Mutational analysis of a minibinder designed against Cdc42

Target, cell division control protein 42 (Cdc42): MPKVKCVVLGDGFVGKTCMLMSYTVNQFPVTHGKPATLHCYQVPFTIGDDPWTLQLISIVGQHDFDRLRRLTYPETDVFLVCFSVVNPDSFQNVRKLWVPELRQHCPGTPFLLVGTQIDRRQEIGVLKRLARLRLKPVTRRQGVGMAREVRALGYVECSALTQRGLQDVFDRAILAALDGTGEVEGGKKCRVM

Starting binder, 63 residues: QKKFDIEELFKLLLDGDFDAAEELVEDNPDAVPSFKIEKDKDNTGYTATLALDDGESFRITLQ

The predicted pose of the binder on its target:
């Protein structure tokens, strides 16, 4: 069965796992258990009448899993680089950390920039917390600007809690992967080192 | 004299080829001192738990 491999990157605590669980099992996670280091989900979809699999891979919220994360990169068709719209530091780390990592290890692989937790932009507690730090939530316009700056294929926003925009994230990831990089060199080649 | 390739192990796990993954680990016991694949209690998938010879360990859920 043909497969689209999608690896999800971004700072810890931006809601990567919640986004994946909300999309795959229609749940917002509330469970306790032994923590996973990595989650892999298989989601069926179709093109015409042909069955396909969307493989979704995420490293869970740890500061230093560089080796494990890079082990997920081989044969990746598309990346999702995630930040939280209510965490401006995670937004800056798209440019500072995540895009440079991708460019170093997977220079020809497409990616989308994803703003998560859009349901929280208007939460009074969130707005007060950010204002004490002289910060504001990241706007859609800022997300679009960052995607252009880092040469992402585009910017999409979602909420794992409300599922707003959630289907569009993964639909666009599939479309990006299927367009391919029919370029002569290094399209889907990734280096673990 | 084939060196253990952690990239191959992860490829096999992510592809769901658990028999080949277990065989690779059995052939390289010093590189992967601990390796276990269990079906999740809710039957939604599998969890692979492994340790490497440098003491690093991973828990991978495969659904």
């Amino acid at each position: 069965m043909p497969k689209v491999k999608c690896v999800v990157l971004g700072d810890g605590f931006v809601g990567k796992t919640c986004m994946l669980m909300s999309y795959t099992v229609n749940q917002f996670p509330v469970t306790h258990g032994k923590p996973a280091t990595l989650h892999c989900y298989q989601v069926p979809f179709t093109i015409g009448d042909d069955p396909w699999t969307l493989q979704l891979i995420s490293i869970v919220g740890q500061h230093d899993f560089d080796r494990l994360r890079r082990l997920t990169y081989p044969e990746t068709d598309v990346f999702l680089v995630c930040f939280s719209v209510v965490n401006p530091d995670s937004f800056q780390n798209v440019r500072k950390l995540w895009v440079p990592e991708l460019r170093q290890h997977c220079p020809g692989t497409p990616f989308l920039l994803v703003g998560t937790q859009i349901d929280r932009r208007q939460e009074i507690g969130v707005l007060k917390r950010l204002a004490r730090l002289r910060l504001k939530p990241v706007t859609r316009r800022q997300g679009v600007g960052m995607a252009r700056e880092v040469r992402a294929l585009g910017y999409v926003e979602c909420s794992a809690l409300t599922q707003r925009g959630l289907q569009d994230v993964f639909d666009r990831a599939i479309l990006a992967a299927l367009d391919g990089t029919g370029e002569v060199e290094g399209g889907k080649k990734c280096r673990v080192m | 004299q084939k060196k253990f390739d952690i990239e191959e192990l992860f490829k096999l796990l992510l592809d769901g080829d658990f028999d080949a993954a277990e065989e690779l680990v059995e052939d390289n016991p010093d590189a992967v001192p601990s390796f276990k694949i269990e079906k999740d209690k809710d039957n939604t998938g599998y969890t692979a738990t492994l340790a490497l010879d440098d003491g690093e360990s991973f828990r991978i859920t495969l659904q």

The site combines an exposed β-strand of the target (L38 to Q42) and the loop before it with a largely hydrophobic surface around target I57, F65, L68 and L71. Strand 3 of the starting binder pairs with the exposed strand through backbone hydrogen bonds, while helix 1 rests I6, F10 and L14 on the hydrophobic surface. Salt bridges reach target K3, R67 and E75.

All structures and binding effects described here come from computational prediction, not from experiment. Each trial mutates the best binder so far, called the parent sequence, and is compared with it.

In trial 1, the F10→V, L14→M, T61→I mutant should bind the target about as well as the parent sequence does. V10 keeps target L71 but loses L68, and M14 exchanges target C40 for L38 and T72. I61 gives up a hydrogen bond to target H39, packs against T37 and retains the strand pairing. Gains and losses may cancel, and the mutations are not kept.

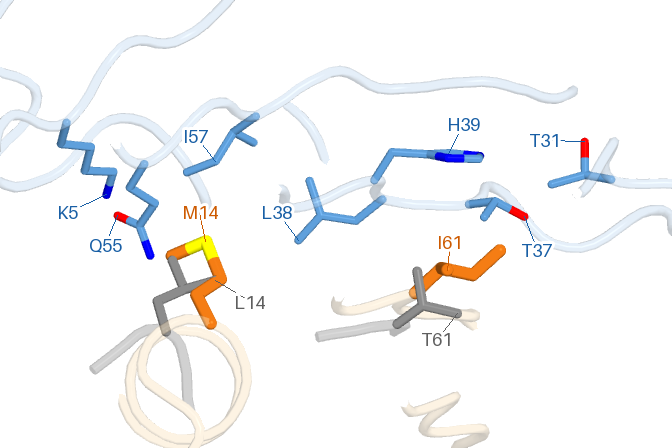
L14→M and T61→I near target T37, L38, H39 and I57, with old side chains gray, new ones orange and target residues blue. Dashes in these pictures mark polar contacts in a single prediction; some don't hold up in repeat predictions, and the text doesn't count them.

In trial 2, L14→V with D54→E probably leaves the binder holding the target less tightly. The shorter valine loses target I57 and the backbone hydrogen bond to Q55. E54 keeps its charge but not the salt bridge to target R67. Either loss could be responsible, and the parent sequence stands.

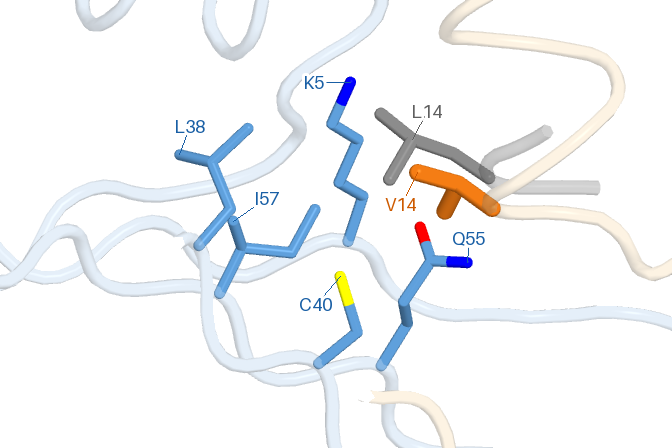
L14→V beside target C40, Q55 and I57.

For the R59→F, T61→Y variant of trial 3, binding probably persists largely unchanged. F59 still lies against target K34 and A36, and Y61 replaces a hydrogen bond with packing on target H39 and Y41. Both retain their backbone pairing, which may explain the tolerance. Neither is adopted.

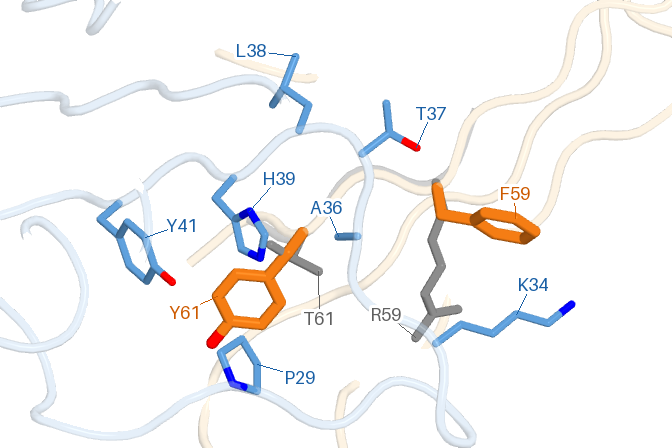
R59→F and T61→Y along target K34, A36, H39 and Y41.

Trial 4 combines G16→M, T49→D and F58→Y, and is predicted to enhance affinity. Y58 keeps target L68 and adds F65, a plausible partner for its aromatic ring. M16 only grazes target Q42, D49 makes no lasting contact, and binder D53 replaces E56 in pairing with target R67. No single mutation can be credited, and all three enter the parent sequence.

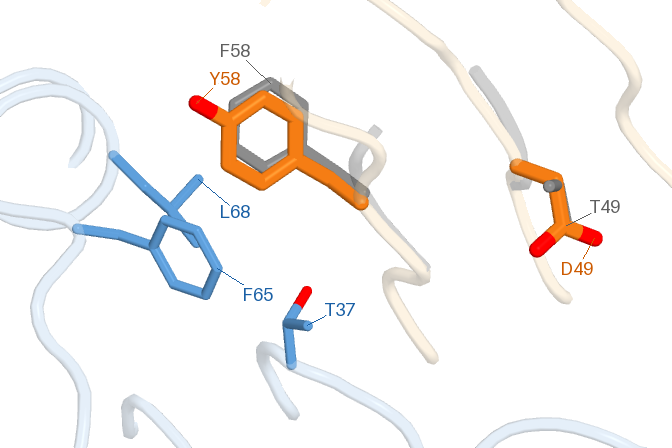
F58→Y and T49→D with target T37, F65 and L68.

After I6→N, Y58→L and R59→H in trial 5, the interface is plausibly less stable. N6 sets a polar amide against hydrophobic target L71, and L58 no longer reaches target F65. H59 loses hydrogen bonds to the target backbone at H32, K34 and L38. Any of these could contribute, and the set is discarded.

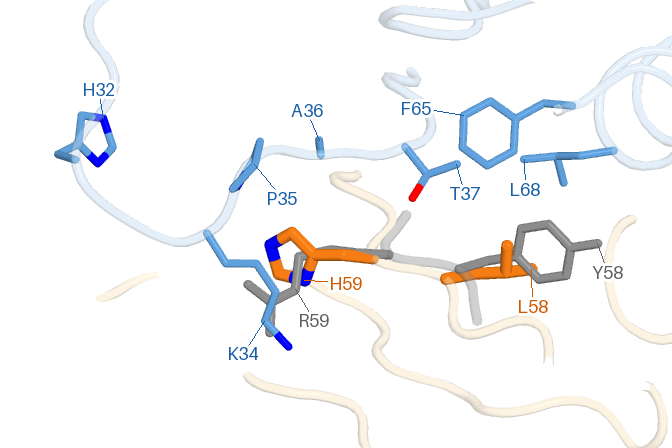
R59→H and Y58→L with target K34, A36, F65 and L68.

In trial 6, the binder is changed by L14→T and L52→Y. The predicted result is impaired binding. The small, polar T14 loses target I57, probably leaving that surface poorly covered. Y52 stays against target R67, but the binder's D53 salt bridge and Y58 contact with target F65 disappear. Neither mutation is kept.

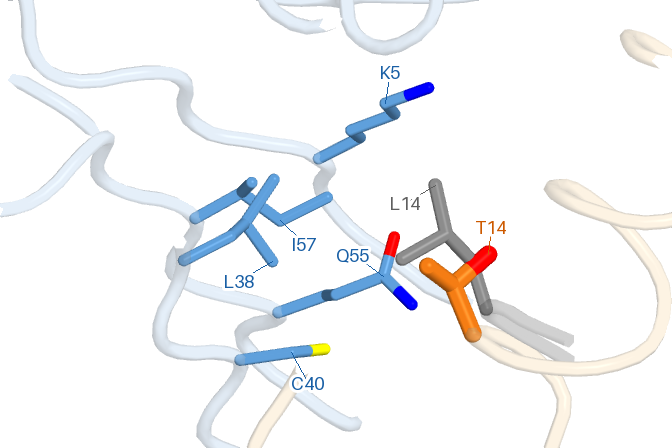
L14→T beside target C40, Q55 and I57.

The D42→Y, E56→V mutant of trial 7 should bind much as the parent sequence does. Y42 gains packing on target H32, and V56 brushes target F65. These contacts appear too peripheral to matter, and the parent sequence is retained.

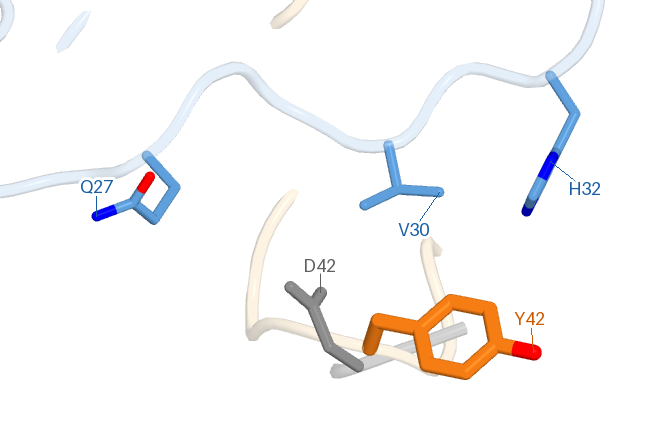
D42→Y near target Q27, V30 and H32.

In trial 8, I6→L with F10→V probably leaves the binder gripping the target more tightly. Both positions still meet target L71, now joined by binder E7, while V10 loses target L68 and binder D53 loses its salt bridge. The contacts do not readily explain the gain, although the helix may settle better with this pair. Both mutations are carried forward.

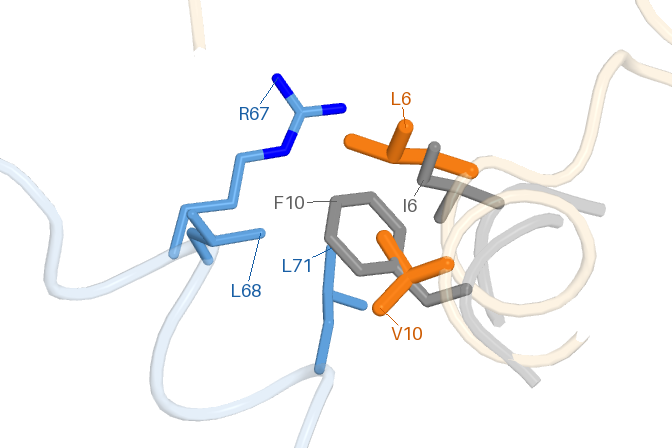
F10→V and I6→L facing target R67, L68 and L71.

For the D40→S, S57→R variant of trial 9, binding probably deteriorates. Binder position 40 has no stable target contact before or after, and R57 skims target T37 where serine also skimmed F65. Its neighbor Y58 loses target F65, and binder E7 loses target V192, so the cost may be indirect. The variant is dropped.

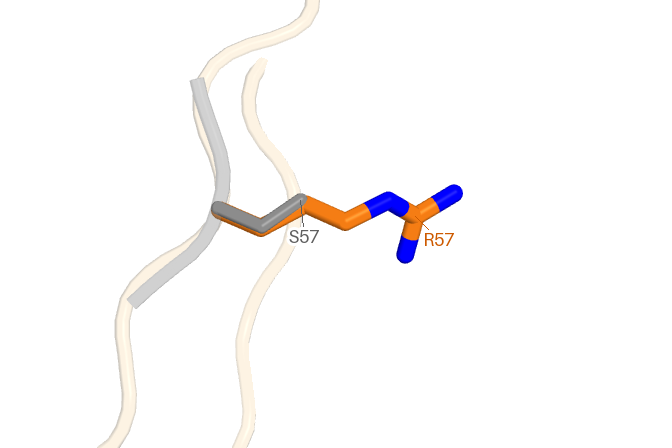
S57→R, with no target residue close enough to be drawn.

Trial 10, with L14→W and T61→W, is predicted to reduce affinity sharply. W14 keeps leucine's partners, but binder V10 loses target L71 and binder L62 loses target C40, suggesting that the bulky indole displaces nearby packing. W61 lies on target H39 and Y41, as the tolerated tyrosine did in trial 3. This points toward position 14 without isolating it, and neither mutation is kept.

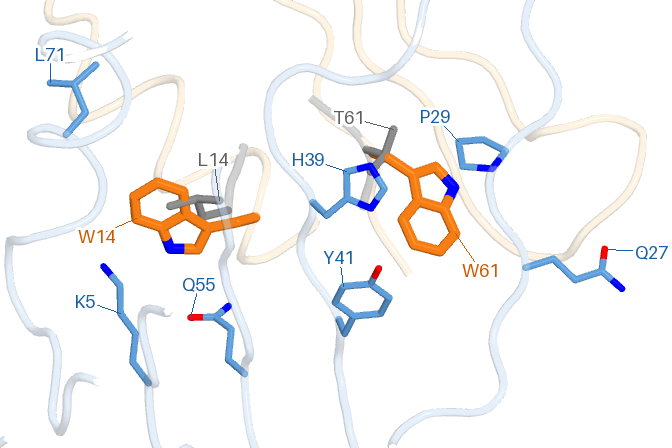
L14→W and T61→W with target H39, Y41, Q55 and L71.

After E7→G and T61→I in trial 11, the interface is plausibly more stable. I61 trades threonine's side-chain hydrogen bonding for packing on target A36 and H39, and its β-branched shape suits a paired strand. G7 gives up target P74 and V192 and scarcely reaches L71, so its contacts show no obvious benefit. The two effects are not separated, and both mutations join the parent sequence.

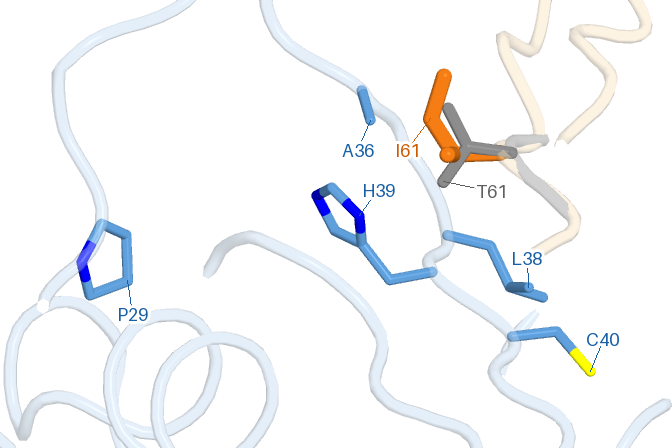
T61→I against target A36, L38, H39 and C40.

Trial 12 changes the binder by L50→I and L62→V. Weaker binding is expected to follow. Position 50 remains off the interface. V62 keeps target C40 and adds Q42, but binder V10 loses target L68 and L71, which may reflect a shift of the helix relative to the sheet. The parent sequence stands.

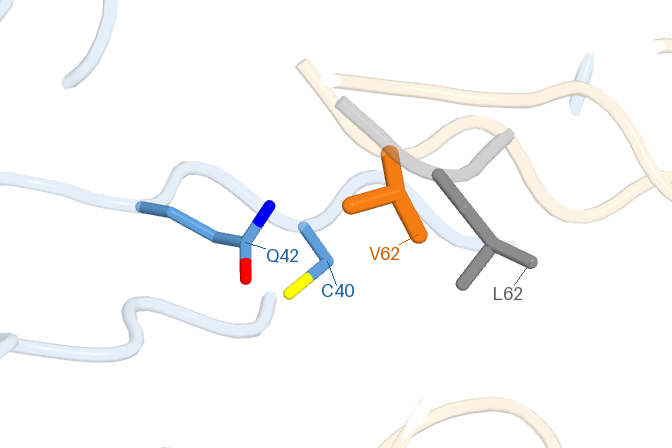
L62→V beside target C40 and Q42.

In trial 13, the L50→I, S57→E mutant should bind about as avidly as the parent sequence. E57 forms a salt bridge with target K34 that serine could not, though exposed ion pairs often yield little. I50 again makes no steady contact, and its tolerance here casts suspicion on L62→V in trial 12. Neither mutation is adopted.

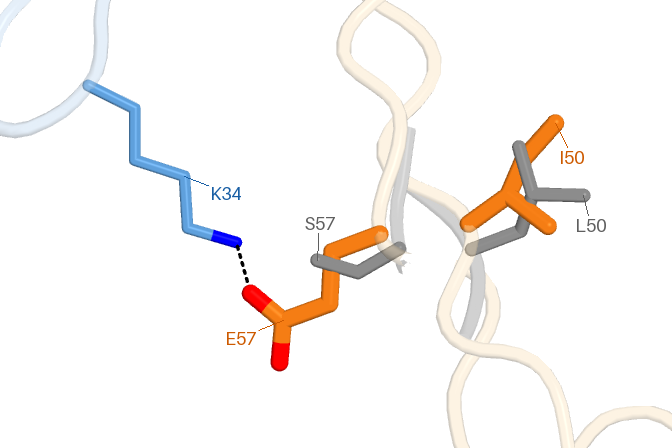
S57→E and L50→I with target K34.

In trial 14, K3→P, K11→R and L62→V probably loosen the binder's hold on the target. Binder positions 3 and 11 lack steady target contacts before and after. V62 again touches target C40 and Q42 while binder V10 loses target L68. The recurrence implicates valine at position 62, though it is not tested alone, and the set is discarded.

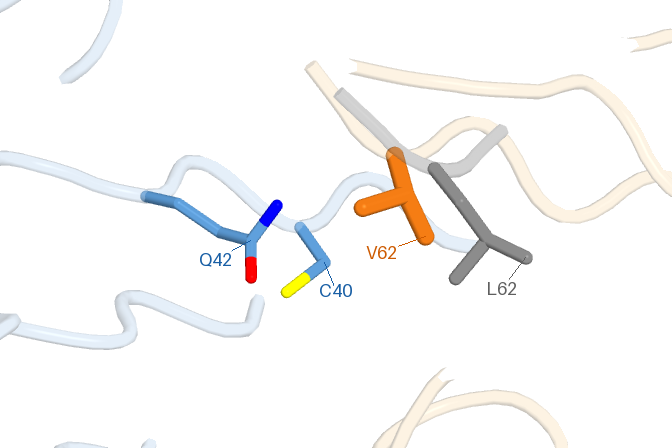
L62→V with target C40 and Q42.

For the N43→G, A51→D variant of trial 15, binding probably stays about the same. Position 43 remains free of the target, while D51 gains a salt bridge to target K34. As in trial 13, pairing with this loop lysine brings no evident advantage, and the parent sequence is unchanged.

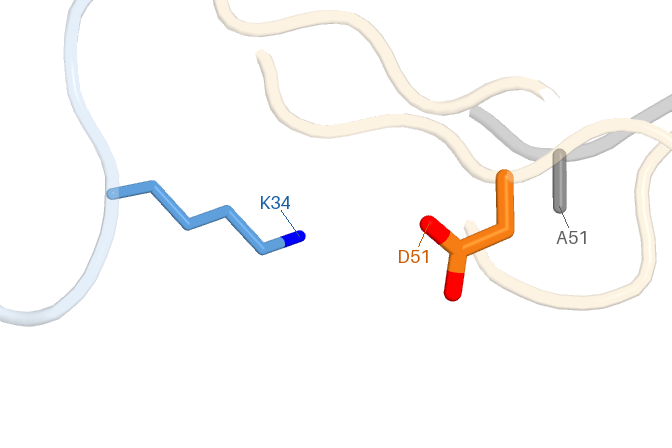
A51→D near target K34.

Trial 16 pairs L14→A with E56→K and is predicted to lower affinity. Alanine cannot reach target I57, and the helix also loses the contacts of L6 with target R67 and of V10 with target L68 and L71. K56 gives up glutamate's slight contact with target R67, which may repel it. Both mutations are dropped.

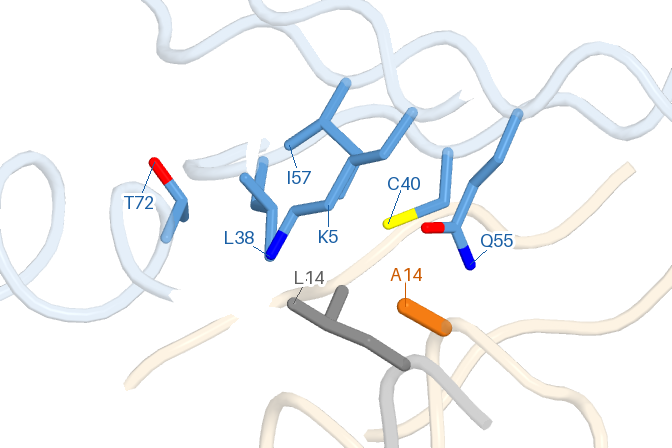
L14→A among target C40, Q55, I57 and T72.

After I37→L and S57→E in trial 17, the interface is plausibly as stable as before. Binder position 37 stays out of contact. This time E57 only brushes target K34, T37 and F65, suggesting that its earlier salt bridge is fragile. The parent sequence is retained.

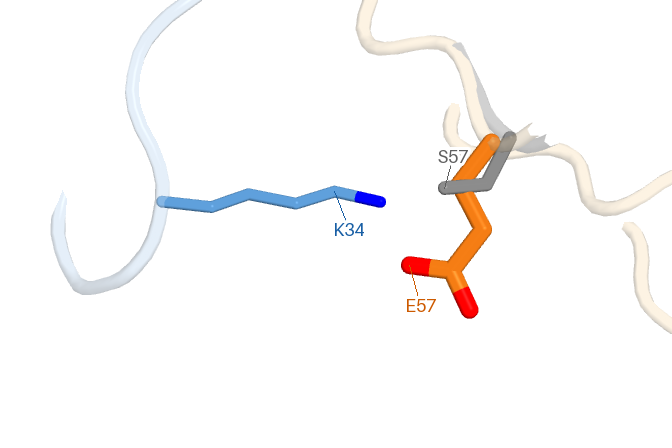
S57→E near target K34.

In trial 18, the binder receives V10→I and L14→F. The computed consequence is poorer binding. F14 adds target L38 and T72, but I10 loses target L71, binder L6 loses target R67 and binder L62 loses target C40. As in trial 10, added bulk seems to gain local contacts at the expense of surrounding ones. Neither mutation is kept.

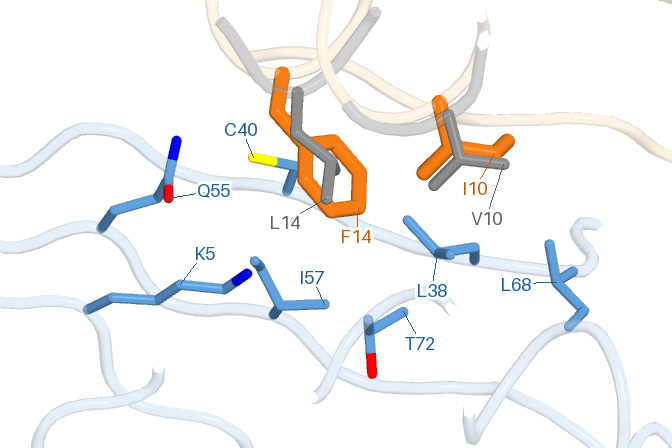
L14→F and V10→I with target L38, C40, I57, L68 and T72.

The best design is that of trial 11, which is predicted to bind far better than the starting binder. It carries I6→L, E7→G, F10→V, G16→M, T49→D, F58→Y and T61→I, and its interface is modelled with confidence.

Final binder: QKKFDLGELVKLLLDMDFDAAEELVEDNPDAVPSFKIEKDKDNTGYTADLALDDGESYRIILQ

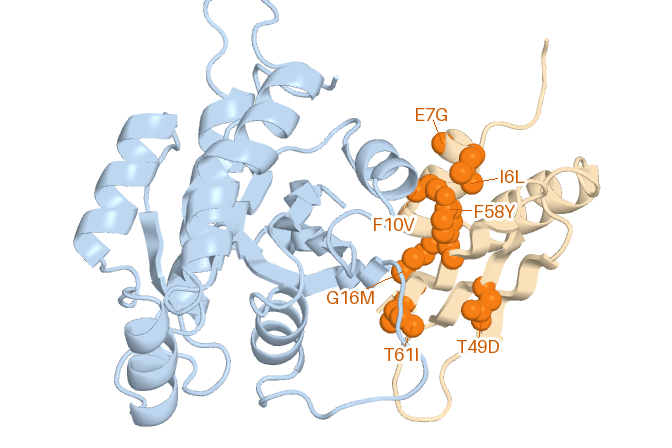
The final complex, with the target pale blue, the binder pale orange and side chains that differ from the start as orange spheres.

Against this target, the predictions favor a binder that extends the β-sheet and covers the adjacent hydrophobic surface with moderately sized aliphatic side chains. On the helix, this means leucine at position 6 against target R67 and L71, valine at 10 against target L68 and L71, and leucine at 14 against target C40 and I57. On the strand, backbone pairing runs through binder positions 59, 61 and 63. The favored side chains there are tyrosine at 58 for target F65 and L68, isoleucine at 60 for target L38, isoleucine at 61 for target A36 and H39, and leucine at 62 for target C40. Position 59 appears to accept arginine or phenylalanine, and aspartates at 15 and 54 complement target K3 and R67.

The predictions disfavor variants with smaller or aromatic residues at position 14, where only the methionine variant holds level, and those with valine at 62. Added salt bridges to target K34 bring no predicted gain. Because every trial changes several residues together, these preferences for individual positions remain inferences.